# Recognizing a Polar Ridge and a Tryptophan on an ArsR Regulator

A protein surface that mixes charges, amides and aromatic rings poses two problems at once. Its polar groups give up water when covered and need well-placed partners in return, while its nonpolar groups need a close fit. The target here, an ArsR family transcriptional regulator from Bacillus, presents such a surface to an antibody Fv.

Target sequence: MLNDNVIKFKALADETRLKILYEISQNNRLCVSDLQEIFKMPQSKMSYHLKLLLSSKIITKHNQAQWSFYEVNHEEIKKLVSPAVYEMLIKRAVESK

Starting Fv: VH: QVQLQESGPGLVKPSETLSLTCTVSGFDMSGAFLHWVRQAPGKGLEWLGVIDHDGNTLYNTPFTSRLTISVDTSKNQFSLKLSSVTAADTAVYYCARELAQSQEHWGQGTLVTVSS VL: EIVLTQSPDFQSVTPKEKVTITCRASQSVSTDLHWYQQKPDQSPKLLIKHASTLESGIPSRFSGSGSGTDFTLTINSLEAEDAATYYCQQTLFMLTTFGQGTKLEIK

Structure prediction before any mutation:
């Protein structure tokens, strides 16, 4: 649906959220504490960004023991953008690091 | 600079409790996981368990009945207790800090020998 | 439990040769597999994280590849200082596991 895609594009339309998405794509087992340390960001601000990425289904959350971890919903992103844009968002740094 | 240092008795008698401390510095404890890993002489690395700054733990399955990992944030210390030890528990014990899945910082390790 | 099986267990190699070490996971670990080097009487040292990312300060002769279940550590033009034991580790799950190790000796 066009409305669902607008929500996904709005979630991606932020430099900080793109960086968070990239970090999640490199580490399939990141929790909010990992992301707070990486970005030097308070929990409330990180949780705001994660909520936007979760509600758009760009990322998913799963639990292991007492911890919640995030991972990229690759299939949803691949449906939304071209392969070239997908590589820019998710895989670019893996090659050029 | 991140530093980790294991300490404790180098010799423990069979059936007693092995007790170790990992003293840490150079990182915010709230942004990290602390792992305990051991290595028996001539053997590979064996993961024991993990703890966060709130004291939440997960133990490797064979150790769930004998292992206790704890944290004292006021002292920058993590602790390991392994009860009912045998010669099979003789190993070098390491603590290691995880950030974003990888363990880039390790202590130098401490040898614990279980012998009468 | 995810079992990581390394091959070979042991290898004796001539300096300047290319060395390949493999790690096979019993089920997919995505790219959440890391490589460590351990020299005698030392702590493990992180070499490669997330299958292919070289850790800062590690020589460029080391590289990693793979995803899913099959992973490779490559040492191009082996140096004498590379004599060590190498371990893979999966961290997709908090219940993390290590491979059994691969020992390299230099002839």

Nothing was assayed: all structures and all effects on binding are a model's predictions. Residues are numbered sequentially along each chain, not by an antibody convention.

In the starting complex, heavy-chain Phe33, Asp52, Asn56 and Leu58 and light-chain Met94 gather around Trp67, on a target strand. Heavy-chain Gln101 and the light-chain loops meet the polar ridge of target Asn27, Asn28 and Arg29. Heavy-chain Arg97, Leu99 and Ala100 face a target helix bearing Asp34 and Glu37. Each trial is compared with the parent, meaning the best design so far.

## The aromatic patch and the neighboring helix

Trial 1 makes heavy-chain F33S, and predicted affinity decreases sharply. In the parent, this CDR-H1 phenylalanine lies against target Cys31 and Trp67, whereas the variant cannot be placed reliably on the target. Serine is probably too small and polar to cover the sulfur and the indole ring. Phe33 stays.

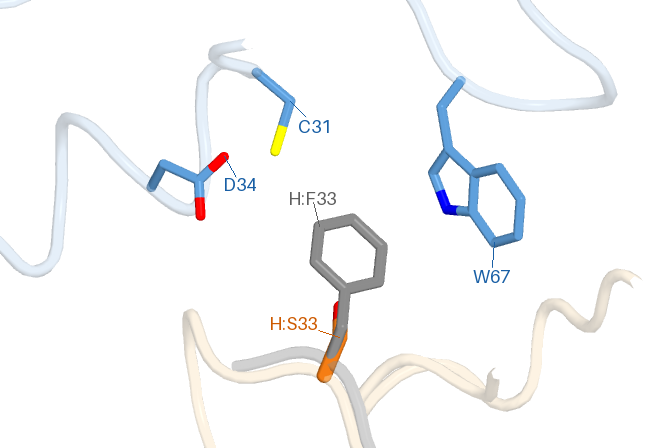
Heavy-chain F33S is laid onto the parent's pose beside target Cys31, Asp34 and Trp67, with the old side chain gray, the new one orange and target residues blue. Dashes in these pictures mark polar contacts in a single prediction; only those that persist from model to model count as bonds in the text.

Trial 2 combines heavy-chain G31L with light-chain E55L, and the variant is predicted to bind more tightly. Gly31 only grazes target Ser33 and Glu37, while leucine rests against both and against Gln36. Light-chain position 55 has no lasting target contact in either form. Elsewhere the contacts shift both ways: heavy-chain Thr57 gains a backbone hydrogen bond to target Gln66, for example, and light-chain Leu92 loses one to target Gln64. Better coverage of the helix is a plausible cause, but neither mutation is tested alone. Both are carried forward in the new parent.

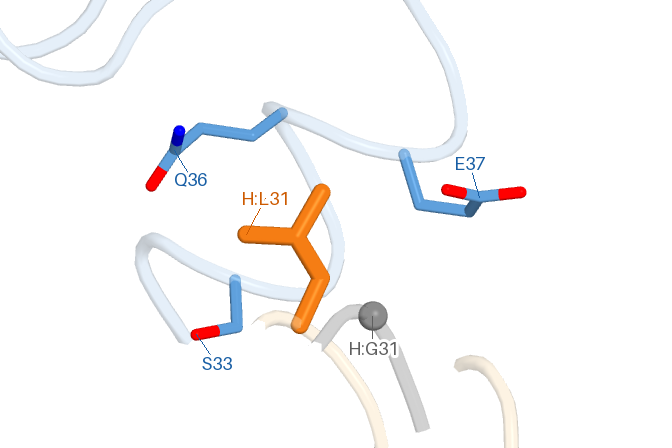
Heavy-chain G31L is shown with target Ser33, Gln36 and Glu37.

## Around the target's arginine loop

In trial 3, light-chain T91D greatly decreases predicted affinity. The CDR-L3 threonine hydrogen-bonds to target Arg29 through its backbone, and with aspartate no dependable complex emerges. An acid near arginine looks attractive, but a backbone contact does not mean that the side chain can reach the charge. The carboxylate may instead be buried without a partner. The parent keeps Thr91.

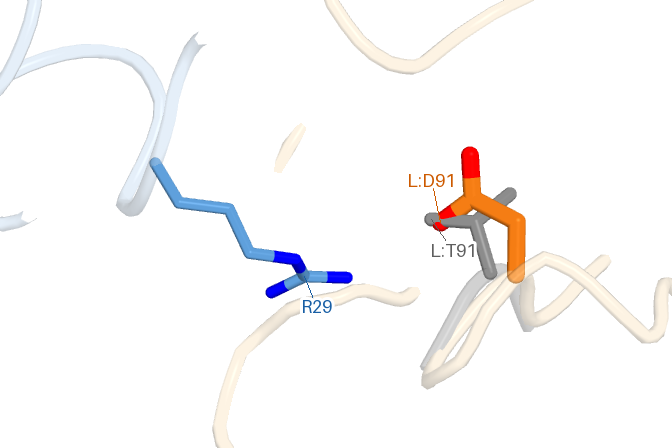
Light-chain T91D is overlaid on the parent's pose near target Arg29.

Trial 4 pairs heavy-chain Q101N with light-chain M94P and is predicted to bind far more weakly. In the parent, Gln101 of CDR-H3 hydrogen-bonds to the backbone of target Asn27 and Arg29 and also engages the arginine side chain. Met94 of CDR-L3 covers target Trp67 and Phe69. The variant has no well-defined binding mode. Asparagine shortens the amide's reach, while proline constrains the backbone and removes a long nonpolar side chain, but this trial cannot apportion the loss. Neither mutation is kept.

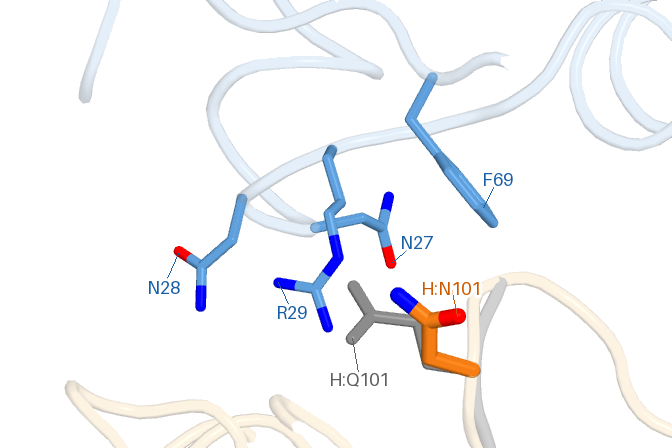
Heavy-chain Q101N is superimposed on the parent's pose with target Asn27, Asn28, Arg29 and Phe69.

## CDR-H2 and the CDR3 loops

With heavy-chain D54S, trial 5 increases predicted affinity. Neither aspartate nor serine at this CDR-H2 position holds a steady contact with the target, so the contacts do not explain the gain. Removing a negative charge close to heavy-chain Asp52 might ease repulsion within the loop. Ser54 becomes part of the parent.

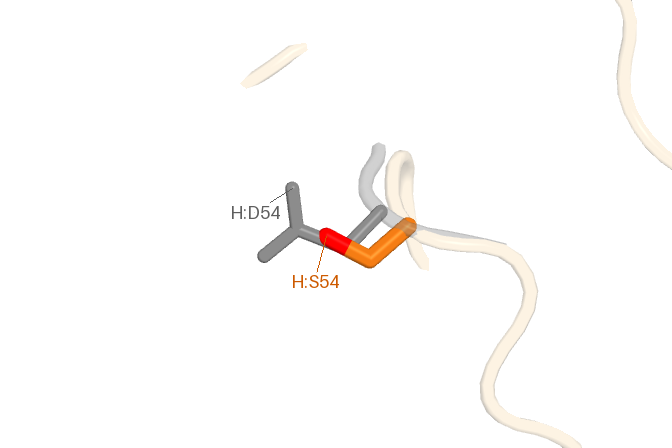
Heavy-chain D54S is shown with no target residue near enough to draw.

Trial 6 introduces light-chain F93G, which is predicted to bind much more weakly. Phenylalanine and glycine both merely brush target Arg29 and Gln64. The losses appear in the heavy chain, where Ala100 no longer rests on target Asn27 and Gln101 gives up a hydrogen bond to target Arg29. Glycine may make CDR-L3 too flexible, raising the cost of ordering it against the target. Phe93 is retained.

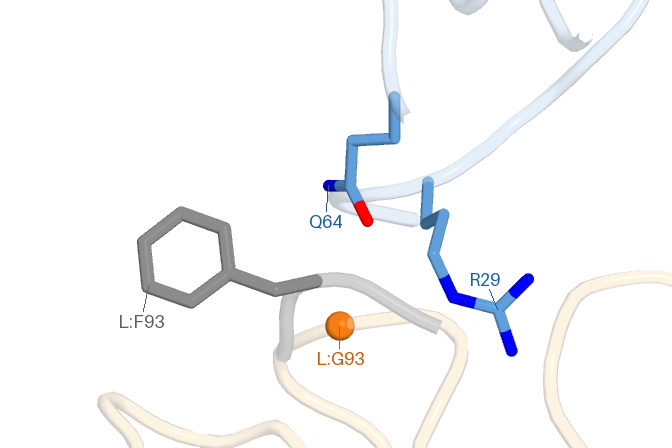
Light-chain F93G appears beside target Arg29 and Gln64.

Heavy-chain Q101M and light-chain D32N come together in trial 7, and predicted affinity decreases steeply. The parent's Gln101 hydrogen-bonds to target Arg29 and the Asn27 backbone, while its Asp32 hydrogen-bonds to target Asn28 and forms a salt bridge with Arg29. The variant finds no convincing placement. Methionine lacks the amide and asparagine lacks the charge, so either change could deprive the ridge of a polar partner. Both are dropped.

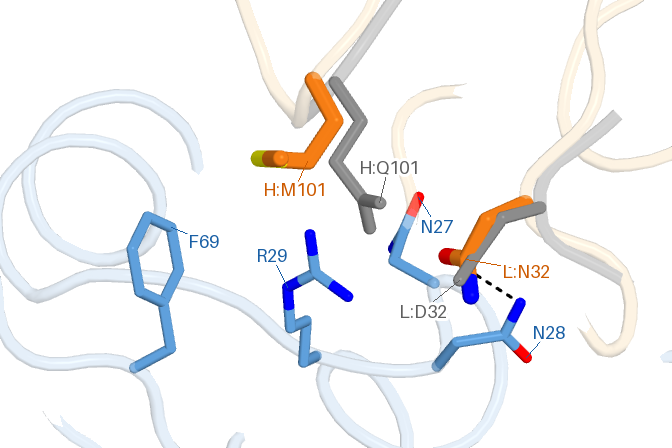
Heavy-chain Q101M and light-chain D32N are shown with target Asn27, Asn28, Arg29 and Phe69.

Trial 8, heavy-chain D52L, is predicted to bind far more weakly. Asp52 both touches target Trp67 and hydrogen-bonds to it, and with leucine the bound arrangement becomes uncertain. Although tryptophan is largely hydrophobic, its ring NH is a hydrogen-bond donor, which leucine would presumably leave unsatisfied. The parent is unchanged.

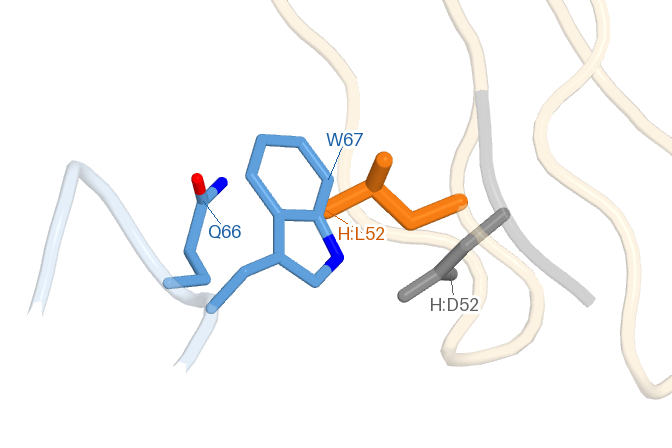
Heavy-chain D52L is laid onto the parent's pose next to target Gln66 and Trp67.

Trial 9 joins heavy-chain Q101N to light-chain M94G, with a large decrease in predicted affinity. The parent's glutamine engages target Asn27 and Arg29, and its methionine lies across target Trp67 and Phe69, but the variant yields no trustworthy complex. Glycine would leave those rings less covered, although the shorter amide remains a possible contributor in this pair. Neither mutation goes forward.

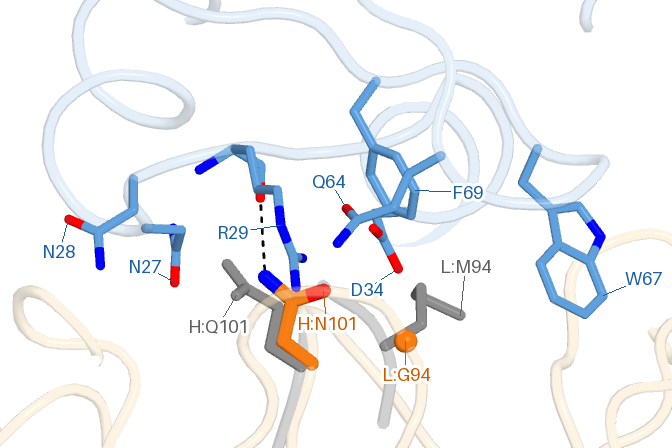
Heavy-chain Q101N and light-chain M94G are drawn among target Asn27, Asn28, Arg29, Asp34, Gln64, Trp67 and Phe69.

In trial 10, light-chain F93S leaves predicted affinity about the same. Serine, like phenylalanine, makes only glancing contact with target Arg29 and Gln64. Heavy-chain Glu98 gains a salt bridge to Arg29, among other shifts. The contacts lost with F93G are lost here too, so they cannot alone explain the glycine result. Position 93 seems able to do without the ring, provided it avoids glycine's backbone freedom. With no gain, Phe93 stays.

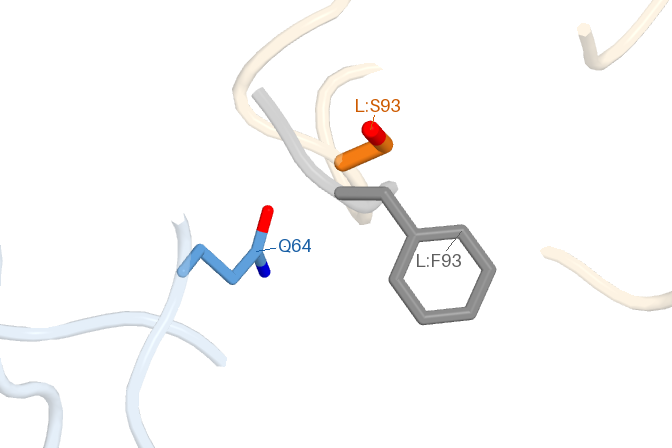
Light-chain F93S is shown near target Gln64.

Trial 11 makes heavy-chain A100N, and the variant is predicted to bind much more weakly. Alanine sits against target Asn27, and its backbone hydrogen-bonds to target Asp34. Asparagine keeps neither interaction and only skims these residues, along with target Leu30 and Ile38. Neighboring heavy-chain Gln101 also loses hydrogen bonds to Asn27 and Arg29. The larger, polar side chain probably does not fit and displaces CDR-H3. Ala100 is kept.

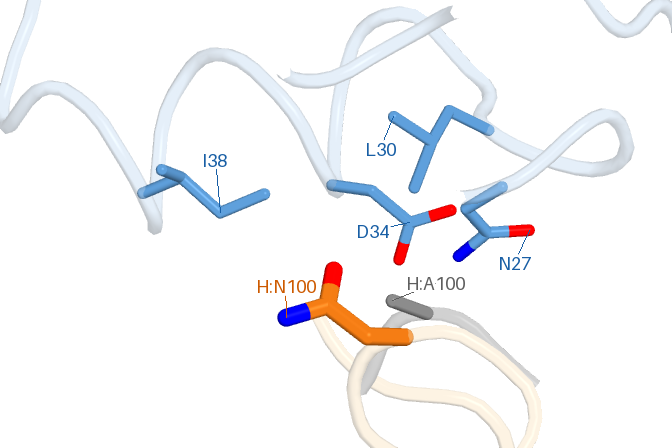
Heavy-chain A100N is shown with target Asn27, Leu30, Asp34 and Ile38.

## Polar groups across the heavy-chain face

Heavy-chain N56D, in trial 12, is predicted to bind about as tightly as the parent. Both side chains lie against target Gln66 and Trp67. Since they are nearly identical in shape, this contact seems to depend more on fit than on charge. The parent retains Asn56.

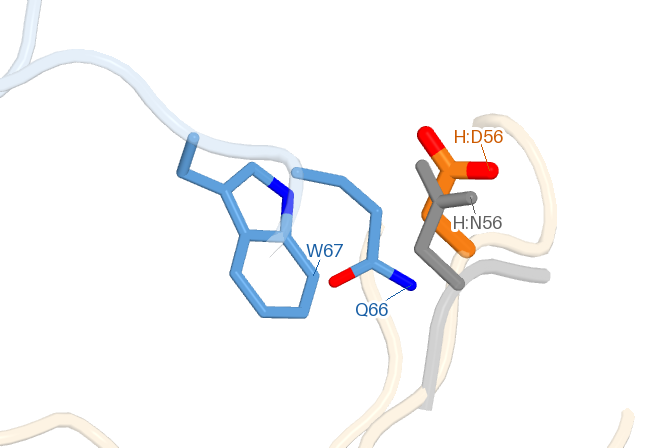
Heavy-chain N56D appears beside target Gln66 and Trp67.

Trial 13 tests heavy-chain L31H, and predicted affinity is essentially unchanged. Leucine covers target Ser33, Gln36 and Glu37, whereas histidine contacts the latter two and hydrogen-bonds to both. The new bonds may only repay the cost of stripping water from the polar groups involved. Leu31 remains.

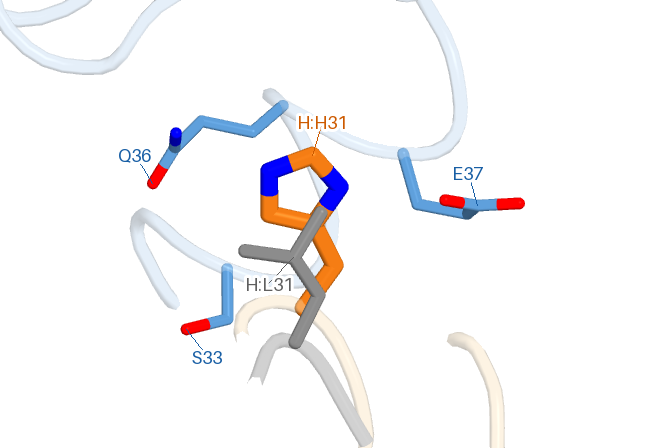
Heavy-chain L31H is drawn with target Ser33, Gln36 and Glu37.

In trial 14, heavy-chain D52E greatly decreases predicted affinity. Glutamate still touches target Trp67 but lacks the hydrogen bond that aspartate makes. The charge is the same, so the extra methylene probably carries the carboxylate out of position. Together with D52L, this suggests a need for an acceptor at just the reach of Asp52, which stays.

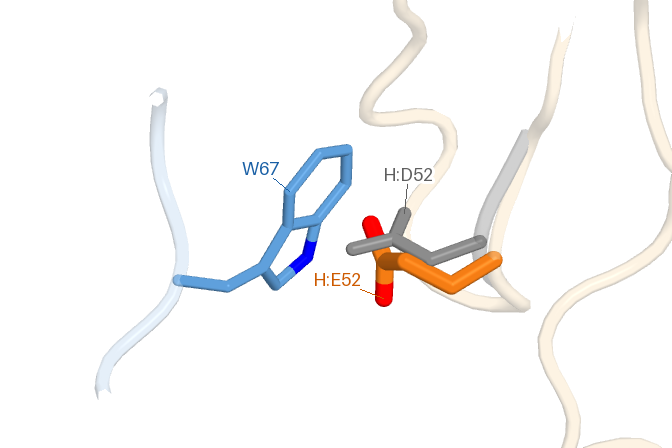
Heavy-chain D52E is shown against target Trp67.

Trial 15 makes heavy-chain Q101N alone, and predicted affinity holds roughly level. Like glutamine, asparagine hydrogen-bonds to target Asn27 and Arg29, and the surrounding contacts adjust, with heavy-chain Glu98 gaining a salt bridge to Arg29. Because the shorter amide is tolerated, the losses in trials 4 and 9 most likely come from replacing light-chain Met94, although a combined effect is not excluded. The parent keeps Gln101.

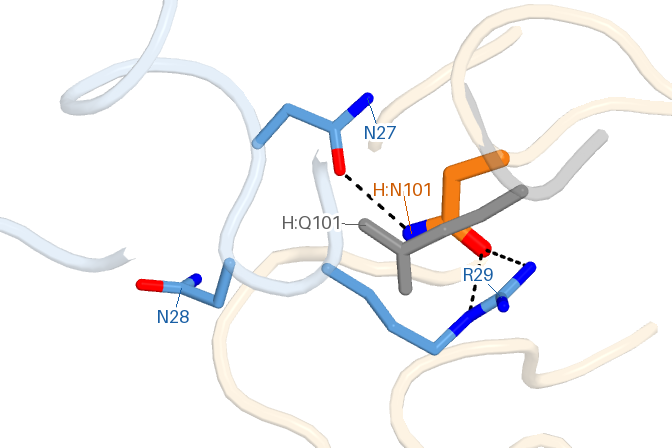
Heavy-chain Q101N is shown with target Asn27, Asn28 and Arg29.

With heavy-chain Q101E, the trial 16 variant is predicted to bind far more weakly. Glutamine bonds to target Arg29 and the Asn27 backbone, whereas glutamate gives no reliable complex despite the nearby positive charge. Glutamine and asparagine can both donate hydrogen bonds, which a carboxylate cannot, and this is a likely reason for the difference. The mutation is discarded.

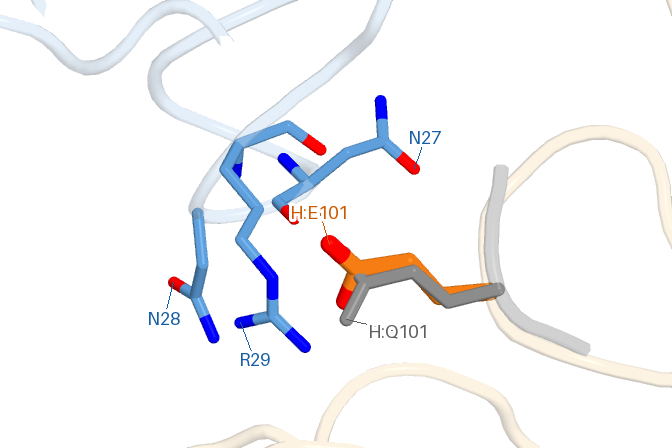
Heavy-chain Q101E is overlaid on the parent's pose with target Asn27, Asn28 and Arg29.

Trial 17 introduces heavy-chain H53G, and the variant is predicted to bind more tightly. Neither residue has a persistent target contact, but heavy-chain Leu31 gains a backbone hydrogen bond to target Ser33. The effect appears indirect: removing the CDR-H2 histidine may let the adjacent CDR-H1 settle onto the helix. Gly53 is kept.

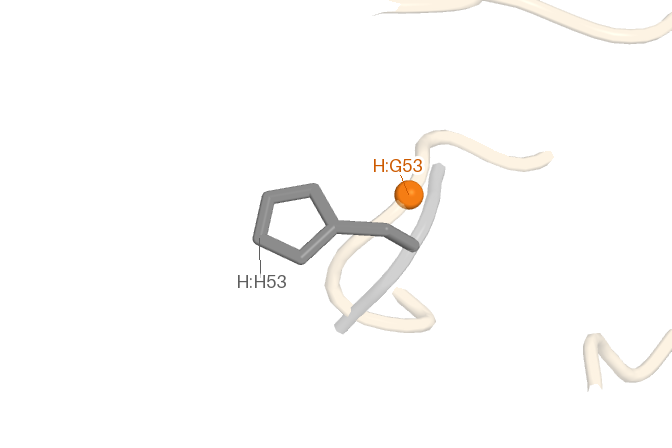
Heavy-chain H53G is shown with no target residue close enough to draw.

## The whole interface

The best design overall carries heavy-chain G31L, H53G and D54S and light-chain E55L. It is predicted to bind much more tightly than the starting Fv, and its interface is modelled with confidence.

Final Fv: VH: QVQLQESGPGLVKPSETLSLTCTVSGFDMSLAFLHWVRQAPGKGLEWLGVIDGSGNTLYNTPFTSRLTISVDTSKNQFSLKLSSVTAADTAVYYCARELAQSQEHWGQGTLVTVSS VL: EIVLTQSPDFQSVTPKEKVTITCRASQSVSTDLHWYQQKPDQSPKLLIKHASTLLSGIPSRFSGSGSGTDFTLTINSLEAEDAATYYCQQTLFMLTTFGQGTKLEIK

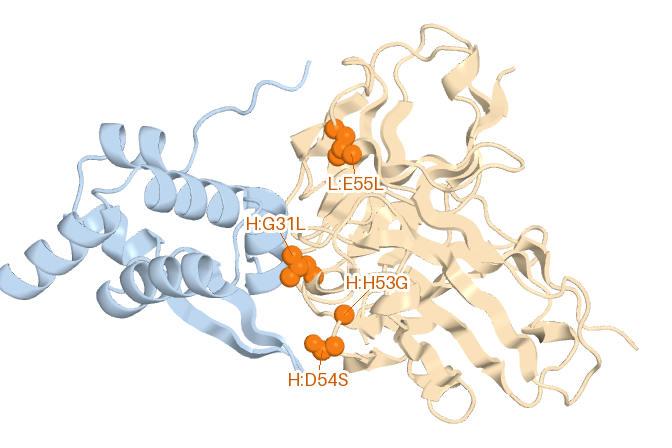
The final complex shows the target in pale blue, the binder in pale orange and the side chains that differ from the start as orange spheres.

Around target Trp67, the predictions favor large nonpolar side chains at heavy-chain Phe33 and, by inference, light-chain Met94, together with the short acceptor of heavy-chain Asp52. Along target Asn27 to Arg29, they favor a neutral amide at heavy-chain position 101 and a small alanine at position 100. Light-chain Asp32 supplies a countercharge to the arginine, though its contribution is not isolated. Against the target helix, leucine and histidine serve about equally at heavy-chain position 31, and just outside the contact surface, small uncharged residues are favored at heavy-chain positions 53 and 54.

The changes to avoid, on these predictions, are new acids at light-chain position 91 or heavy-chain position 101, glycine at light-chain position 93, a bulkier polar residue at heavy-chain position 100, and mutations that uncover the target's tryptophan or take away its hydrogen-bond partner.